Side-chain edits in a minibinder against a Nudix hydrolase domain

The target was a Nudix hydrolase domain-containing protein from Melissococcus plutonius.

Target sequence: MINKVAALILKDSHLLVVKKKKNKTHFILPGGKIEIGELPKEALIRELLEEVSLSIQEDKLNYLLDFTVKSQFSEDRLNTTLYYLNSEVDYDGVCPDNEIDSLKWINVNHYNASELDSGILCYGIPEAKKILGEKENESR

Starting binder sequence: QPLARRLSKLAQAFAAFIDRRRVPPRLARRLNGALRRAFRRYRRSRERGGSDPAPDPEAIYREVLAQ

Computed backbone of the complex, before any changes:
């Protein structure tokens, strides 16, 4: 079992997804492995700084759910702890690193499913729509 | 304590610094870039068994301001 963390980062109806250089076939949610000695939120804070240049305090991460998928590259299973980033993201401050090939803001209501990982399709986008629907109801 | 835990604590310190200083958005972008570079340099050094001290976000911010 490989334990990972991922961030659901929204700007309006758009979700931030990344494509890593080692796997350029599908976009995934920003995040990475939980290393020995780290708590899930600690790992995600580290990964967001490294991958997308975001320095995020722990209290801005709201737990959503865990999900498990089979690894594309091994017999291992991947468990991902998903957090919603409850903070406004500065578009100009988000940039790739040497492990990230590209970043994309996808419209959760109008996207190309063939380029997206199953974690995004099965969990990321449904959770994003739920959050956006909650915000729309609150503003009424 | 394990290196991952040290790195996570450093990243948390960077986030706390930015929040406490209320850095203007335009400078925050430059500061975050500088902090990321210092963080990655520090990580690589520790992975190779080096002894570089942990980067100080205050010192890095002063460098950004001087540019």
């Amino acid at each position: 079992m490989i334990n990972k963390v991922a961030a659901l980062i929204l700007k309006d109806s758009h979700l931030l997804v990344v494509k890593k250089k080692k796997n350029k076939t599908h976009f995934i949610l920003p995040g990475g492995k939980i290393e020995i000695g780290e708590l899930p939120k600690e790992a995600l804070i580290r990964e967001l700084l490294e991958e997308v240049s975001l320095s995020i305090q722990e209290d801005k991460l709201n737990y959503l759910l865990d999900f498990t998928v089979k690894s594309q590259f091994s017999e291992d299973r991947l468990n991902t702890t998903l957090y919603y980033l409850n903070s406004e993201v500065d578009y100009d401050g988000v940039c790739p690193d040497n492990e990230i090939d590209s970043l994309k803001w996808i419209n959760v209501n109008h996207y190309n499913a063939s380029e997206l990982d199953s974690g995004i399709l099965c969990y990321g986008i449904p959770e994003a729509k739920k959050i956006l629907g909650e915000k729309e109801n609150e503003s009424r | 304590q394990p290196l991952a835990r040290r790195l996570s604590k450093l990243a948390q310190a960077f986030a706390a610094f930015i929040d406490r200083r209320r850095v203007p958005p335009r400078l925050a972008r430059r500061l975050n870039g500088a902090l990321r570079r210092a963080f990655r340099r520090y990580r690589r050094s520790r992975e190779r068994g080096g002894s570089d001290p942990a980067p100080d976000p205050e010192a890095i911010y002063r460098e950004v301001l001087a540019q």

All structures and changes in binding described here were computed, and none was measured.

The first candidate was A11Q/Q12E/N32E. In the binder's first helix, A11 and Q12 both lay against target I45, while N32 in its second helix hydrogen-bonded to target S55. With these edits swapped in, the binder was predicted to end up much weaker. It could not be placed reliably on the target. Crowding at I45 or two added negative charges near an acidic surface may have been responsible.

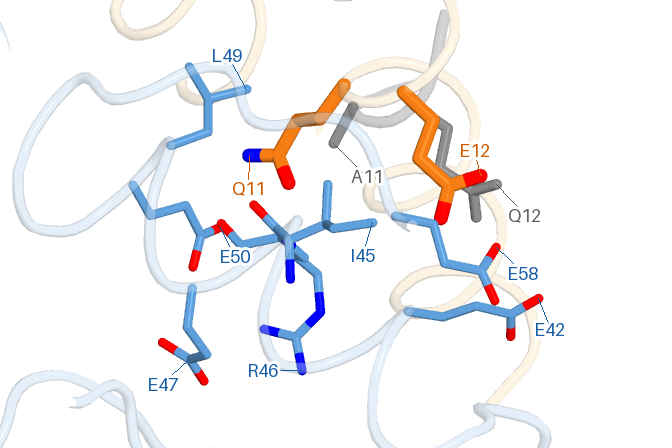
A11Q/Q12E overlaid on the parent's pose near target I45, R46 and L49, with old side chains gray, new ones orange and target residues blue. Here and below, any dashes link polar atoms that lie close in one sampled model; the description keeps to bonds found in a majority of the models.

Next came D19E/R29N/R44E. First-helix D19 hydrogen-bonded to target Q57. In the second helix, R29 formed a salt bridge with target D90 and touched D92 and G93, whereas R44 had no steady partner. In this variant, the predicted bond with the target was stronger than in the parent, and all three edits were carried forward. E19 still rested on Q57, N29 kept only G93, and E44 made no lasting contact. These contacts did not explain the gain, but the salt bridge to D90 was evidently dispensable.

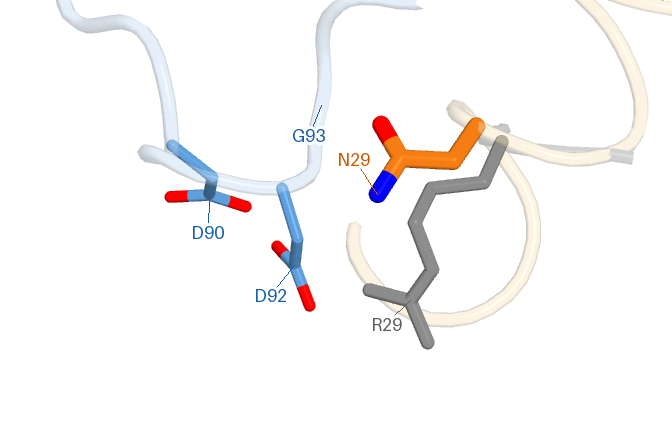
R29N with target D90, D92 and G93.

F39N replaced a second-helix ring that lay across target R46, L49 and E50. Against the target, it made for a better binder in the prediction, and it was retained. N39 touched only L49, while binder A11 gained contact with L49 and binder R5 and E19 each lost a contact. A small polar residue may have suited the charged surroundings better, or let the first helix settle closer.

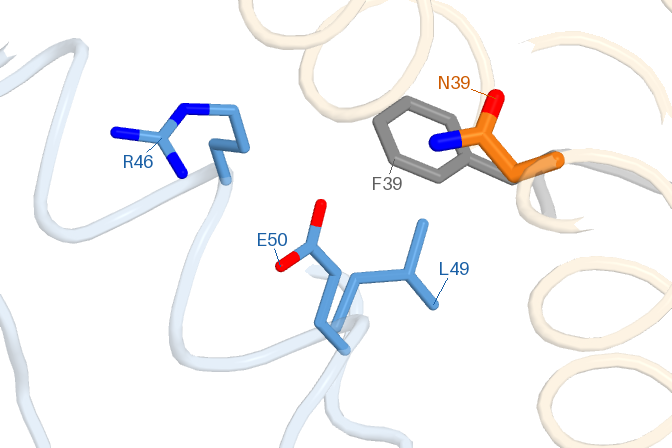
F39N beside target R46, L49 and E50.

A15V added two methyl groups to a first-helix alanine nestled against target S55, I56 and Q57. It was expected to make the binder far looser than the parent. No dependable binding pose emerged, which suggested that the helix approached this loop too closely to admit a branched side chain.

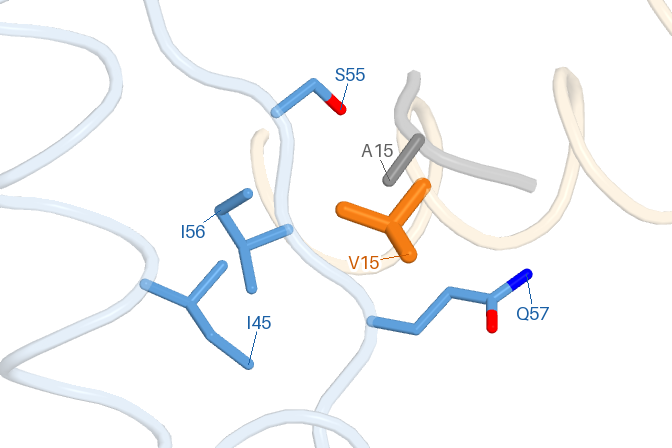
A15V among target I45, S55, I56 and Q57.

P2E/Q12N/R36K spanned three regions. P2, in the binder's opening loop, grazed target I36 and G37, and Q12 rested on target I45. Second-helix R36 formed a salt bridge with target D97 and hydrogen bonds to S53 and the backbone of L49, C95 and P96. According to the structural model, these edits greatly decreased binding and left the pose uncertain. Lysine keeps arginine's charge without its broad array of hydrogen-bond donors, but the other two edits could equally have caused the loss.

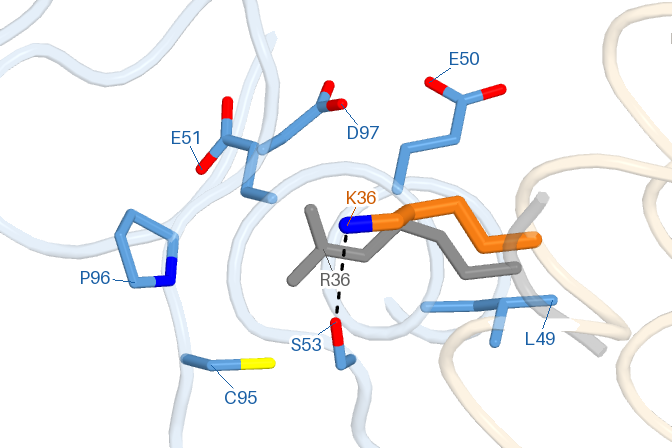
R36K near target L49, S53, C95, P96 and D97.

R5A/L7F/S8A altered the start of the first helix. R5 formed a salt bridge with target E42, L7 leaned on target R46, and S8 hydrogen-bonded to target E38 and the backbone of E42. With these edits in place, predicted binding was much weaker than for the parent. A5 only brushed the target, F7 found no steady partner, and A8 touched E42 without hydrogen bonds. Losing the charge pair or the leucine's packing was a plausible cause.

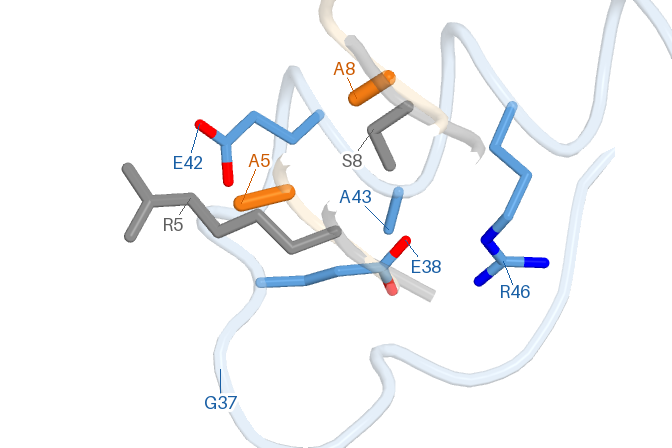
S8A and R5A facing target G37, E38 and E42.

In A11V/E19G/R36Y, the original A11 touched target I45 and L49, E19 now hydrogen-bonded to target Q57, and R36 held its network around target S53 and D97. Swapping in all three left a far weaker binder in the model, with no credible pose. Valine may have crowded the interface, glycine loosened the helix, or tyrosine fitted poorly against the loops.

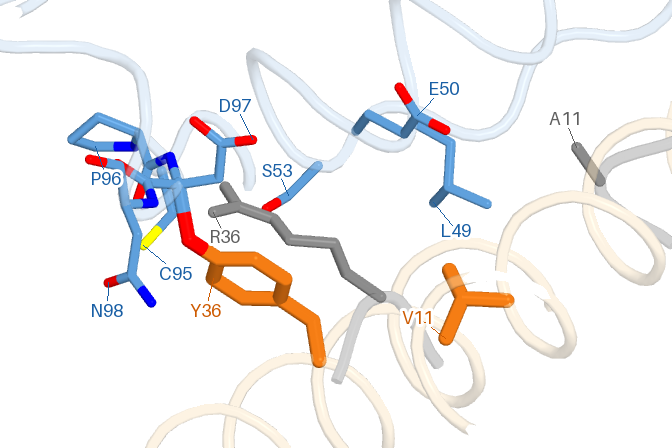
R36Y and A11V with target L49, E50, S53 and D97.

R36S, on its own, shortened the arginine that reached target L49, E50, S53 and the loop from C95 to D97. The computed bond with the target was stronger in this variant, which became the parent. S36 kept just a hydrogen bond to the L49 backbone and contact with S53. Serine may have supplied the useful bond without the cost of immobilizing and partly burying a long, charged side chain.

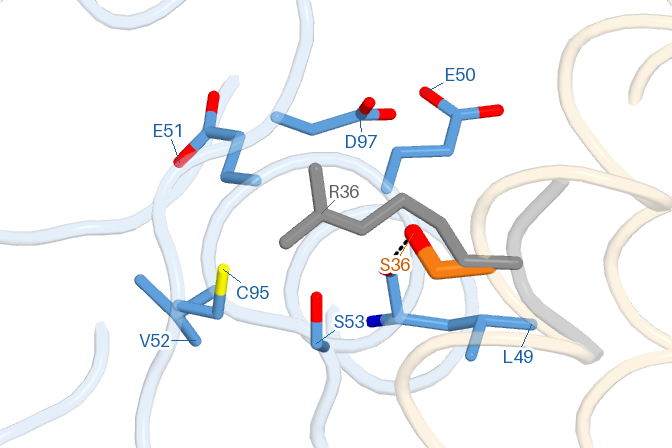
R36S near target L49, S53, C95 and D97.

The next candidate was A15S/N39Y/R40H. A15 sat against target S55 to Q57, N39 touched target L49, and second-helix R40 paired with target D97 and touched N98. The combination made for a worse predicted binder. S15 touched I45 and hydrogen-bonded to the I56 backbone, Y39 reached L49 and E50, and H40 met E50 and D97 without a salt bridge. That missing charge pair, or the return of a ring at position 39, may have outweighed the new contacts.

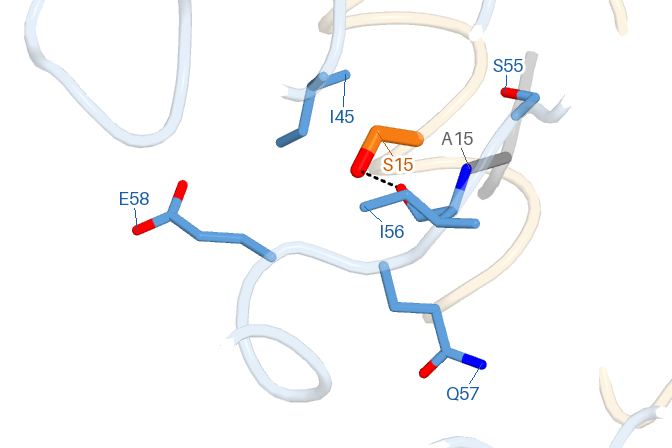
A15S beside target I45 and S55 to E58.

N32L exchanged the second-helix amide that hydrogen-bonded to target S55 for a hydrophobic side chain of similar size. This likely made the binder much looser than the parent, and the model found no convincing pose. Leucine cannot accept or donate a side-chain hydrogen bond, so it may have left polar groups on the target loop unsatisfied.

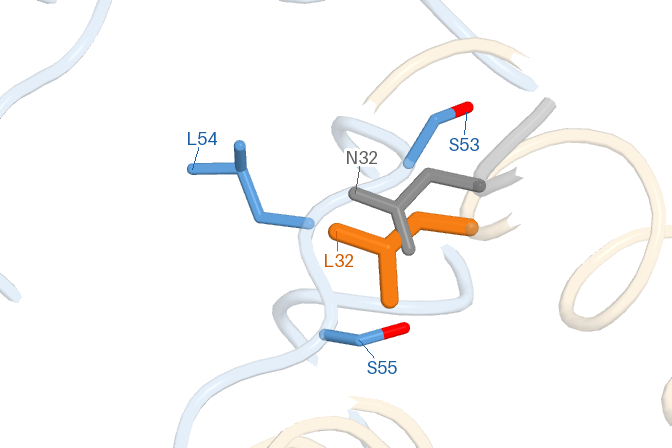
N32L overlaid on the parent's pose at target S53, L54 and S55.

S36V removed the hydroxyl from a residue that hydrogen-bonded to the backbone of target L49 and touched S53. According to the structural model, it sharply decreased binding. V36 still touched both residues, but the hydrogen bond was gone. Since serine and the much larger arginine had both made that bond, a donor probably mattered more here than size alone.

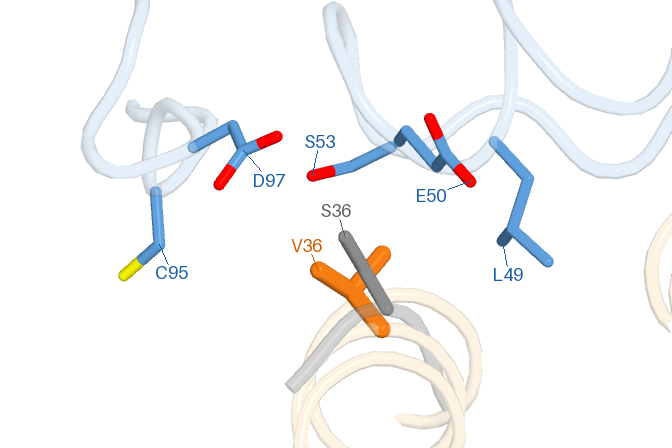
S36V near target L49, E50 and S53.

L7Q/S36D/R43M changed the leucine on target R46, the serine bonded to the target L49 backbone, and a second-helix arginine paired with target E50. With these edits in place, modelled binding was far weaker than for the parent, and the pose was unresolved. Aspartate ordinarily cannot donate to a backbone carbonyl and methionine cannot form a salt bridge, though no edit could be blamed individually.

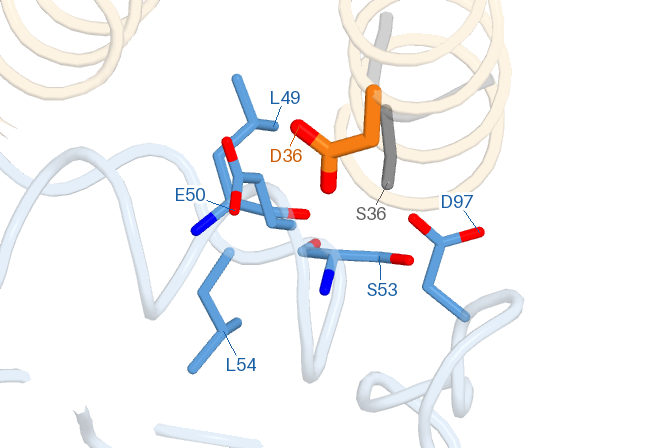
S36D overlaid on the parent's pose near target L49, E50, S53 and D97.

S8A was then tested alone, at the serine that hydrogen-bonded to target E38 and the E42 backbone. Once it was swapped in, the binder was predicted to bind about as well as the parent, and serine was kept. A8 remained against E42, and binder R5 gained contacts with target G37 and E38. Those contacts, or alanine's preference for helices, may have offset the lost bonds. The earlier R5A/L7F/S8A result therefore probably owed more to its other edits.

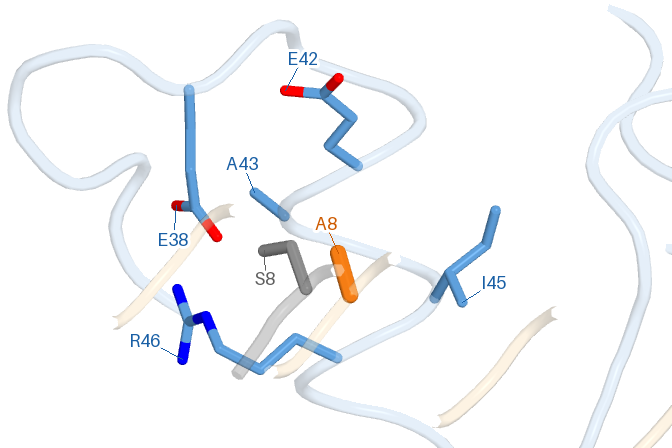
S8A beside target E38, E42 and A43.

A15L put a longer side chain where alanine met target S55, I56 and Q57. In this variant, the predicted bond with the target was much weaker than in the parent, with no trustworthy pose. Leucine suits helices better than valine does, so their shared outcome pointed to a lack of room.

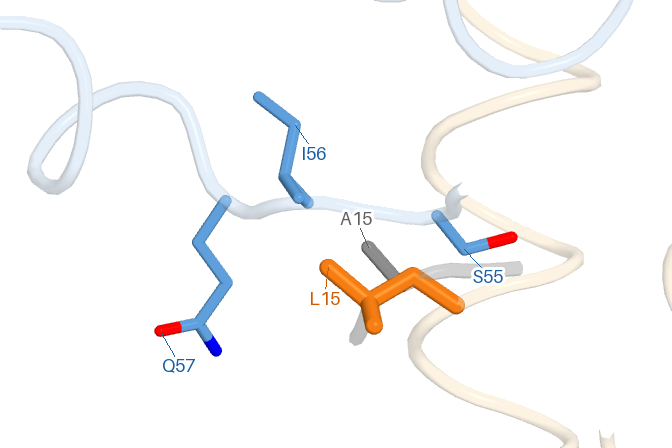
A15L against target S55, I56 and Q57.

L35Q changed a second-helix leucine that only skimmed target L49 and S55. It made for a worse binder in the prediction. Q35 still grazed L49, but binder A11 and N39 lost their contacts with that residue, and binder S36 lost target S53, although a few contacts formed elsewhere. The leucine may have helped position its neighbors by supporting the binder's own packing.

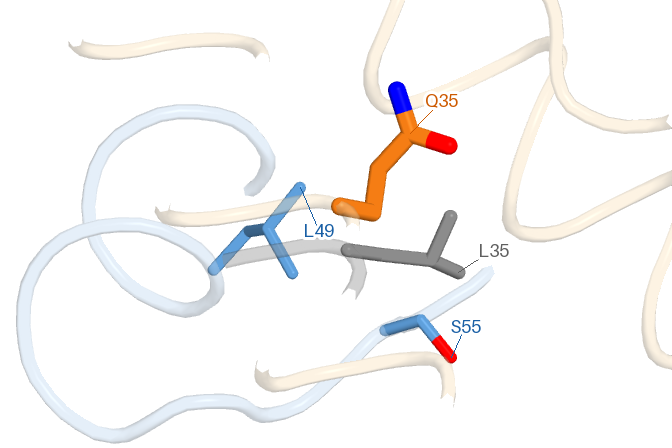
L35Q near target L49 and S55.

In A4H/A15M/E44L, first-helix A4 had rested on target E35 and E38, A15 on target S55 to Q57, and E44 had scarcely reached target N98. The edits were expected to make the binder far looser than the parent, and no reliable pose was obtained. Methionine at position 15 fitted the pattern of crowding there, but the other edits may have contributed.

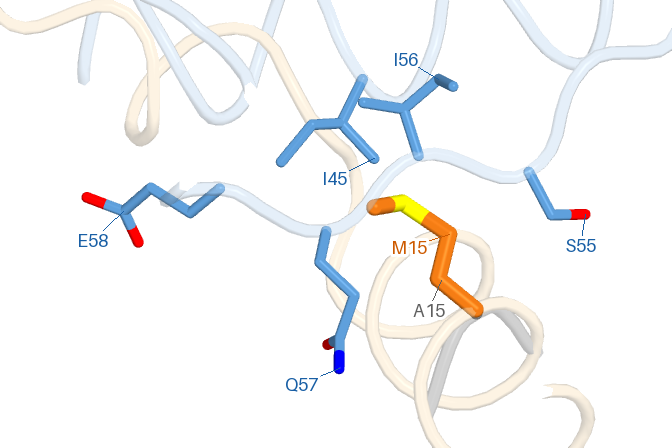
A15M overlaid on the parent's pose near target I45 and S55 to E58.

L7E placed a negative charge where first-helix leucine lay on target R46. According to the structural model, it greatly decreased binding, and the binder had no well-defined pose. Although glutamate can pair with arginine, the leucine's nonpolar packing was probably worth more, and nearby acidic target residues may have repelled the new charge.

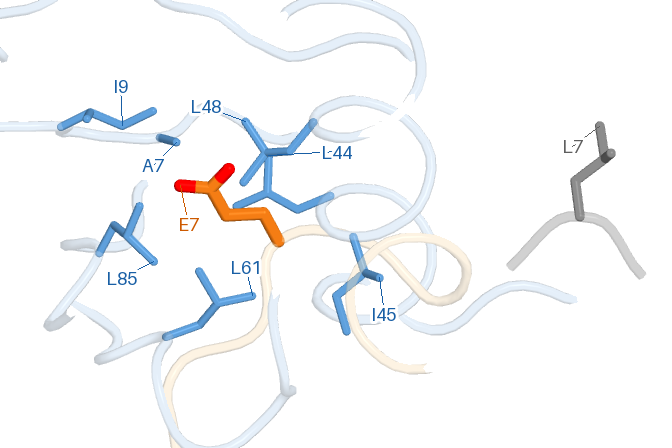
L7E overlaid on the parent's pose, with target residues including L44, I45 and L48.

The best design overall carried D19E/R29N/R36S/F39N/R44E. It had a confidently modelled interface and was predicted to bind far better than the starting design.

Final binder sequence: QPLARRLSKLAQAFAAFIERRRVPPRLANRLNGALSRANRRYRESRERGGSDPAPDPEAIYREVLAQ

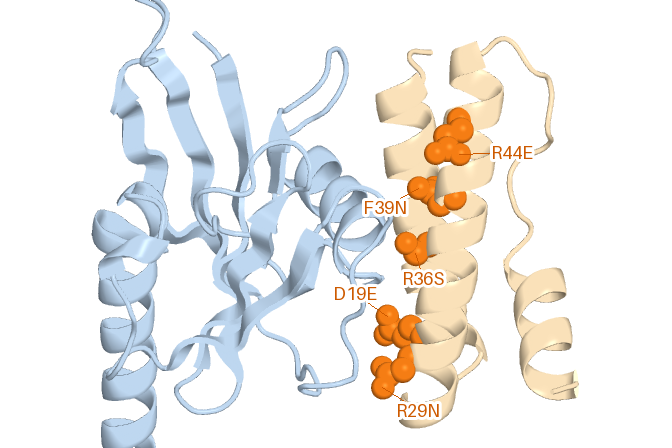
The final complex, with the target pale blue, the binder pale orange and side chains that differ from the start as orange spheres.

The predictions favored two helices fitted closely over target E42 to E50 and the loop from S53 to Q57. On the binder, the clearest preferences were alanine at position 15, leucine at 7 and 35, asparagine at 32 to bond with target S55, serine at 36 to bond with the target L49 backbone, and asparagine over phenylalanine at 39. Position 8 accepted serine or alanine. Binder A11 and Q12 on target I45, and the salt bridges from binder R5, R40 and R43 to target E42, D97 and E50, also appeared worth keeping, although each was changed only in combination. The predictions argued against bulk at position 15, nonpolar residues at 32 and 36, glutamate at 7 and glutamine at 35, and against assuming that a side chain with more contacts would bind better.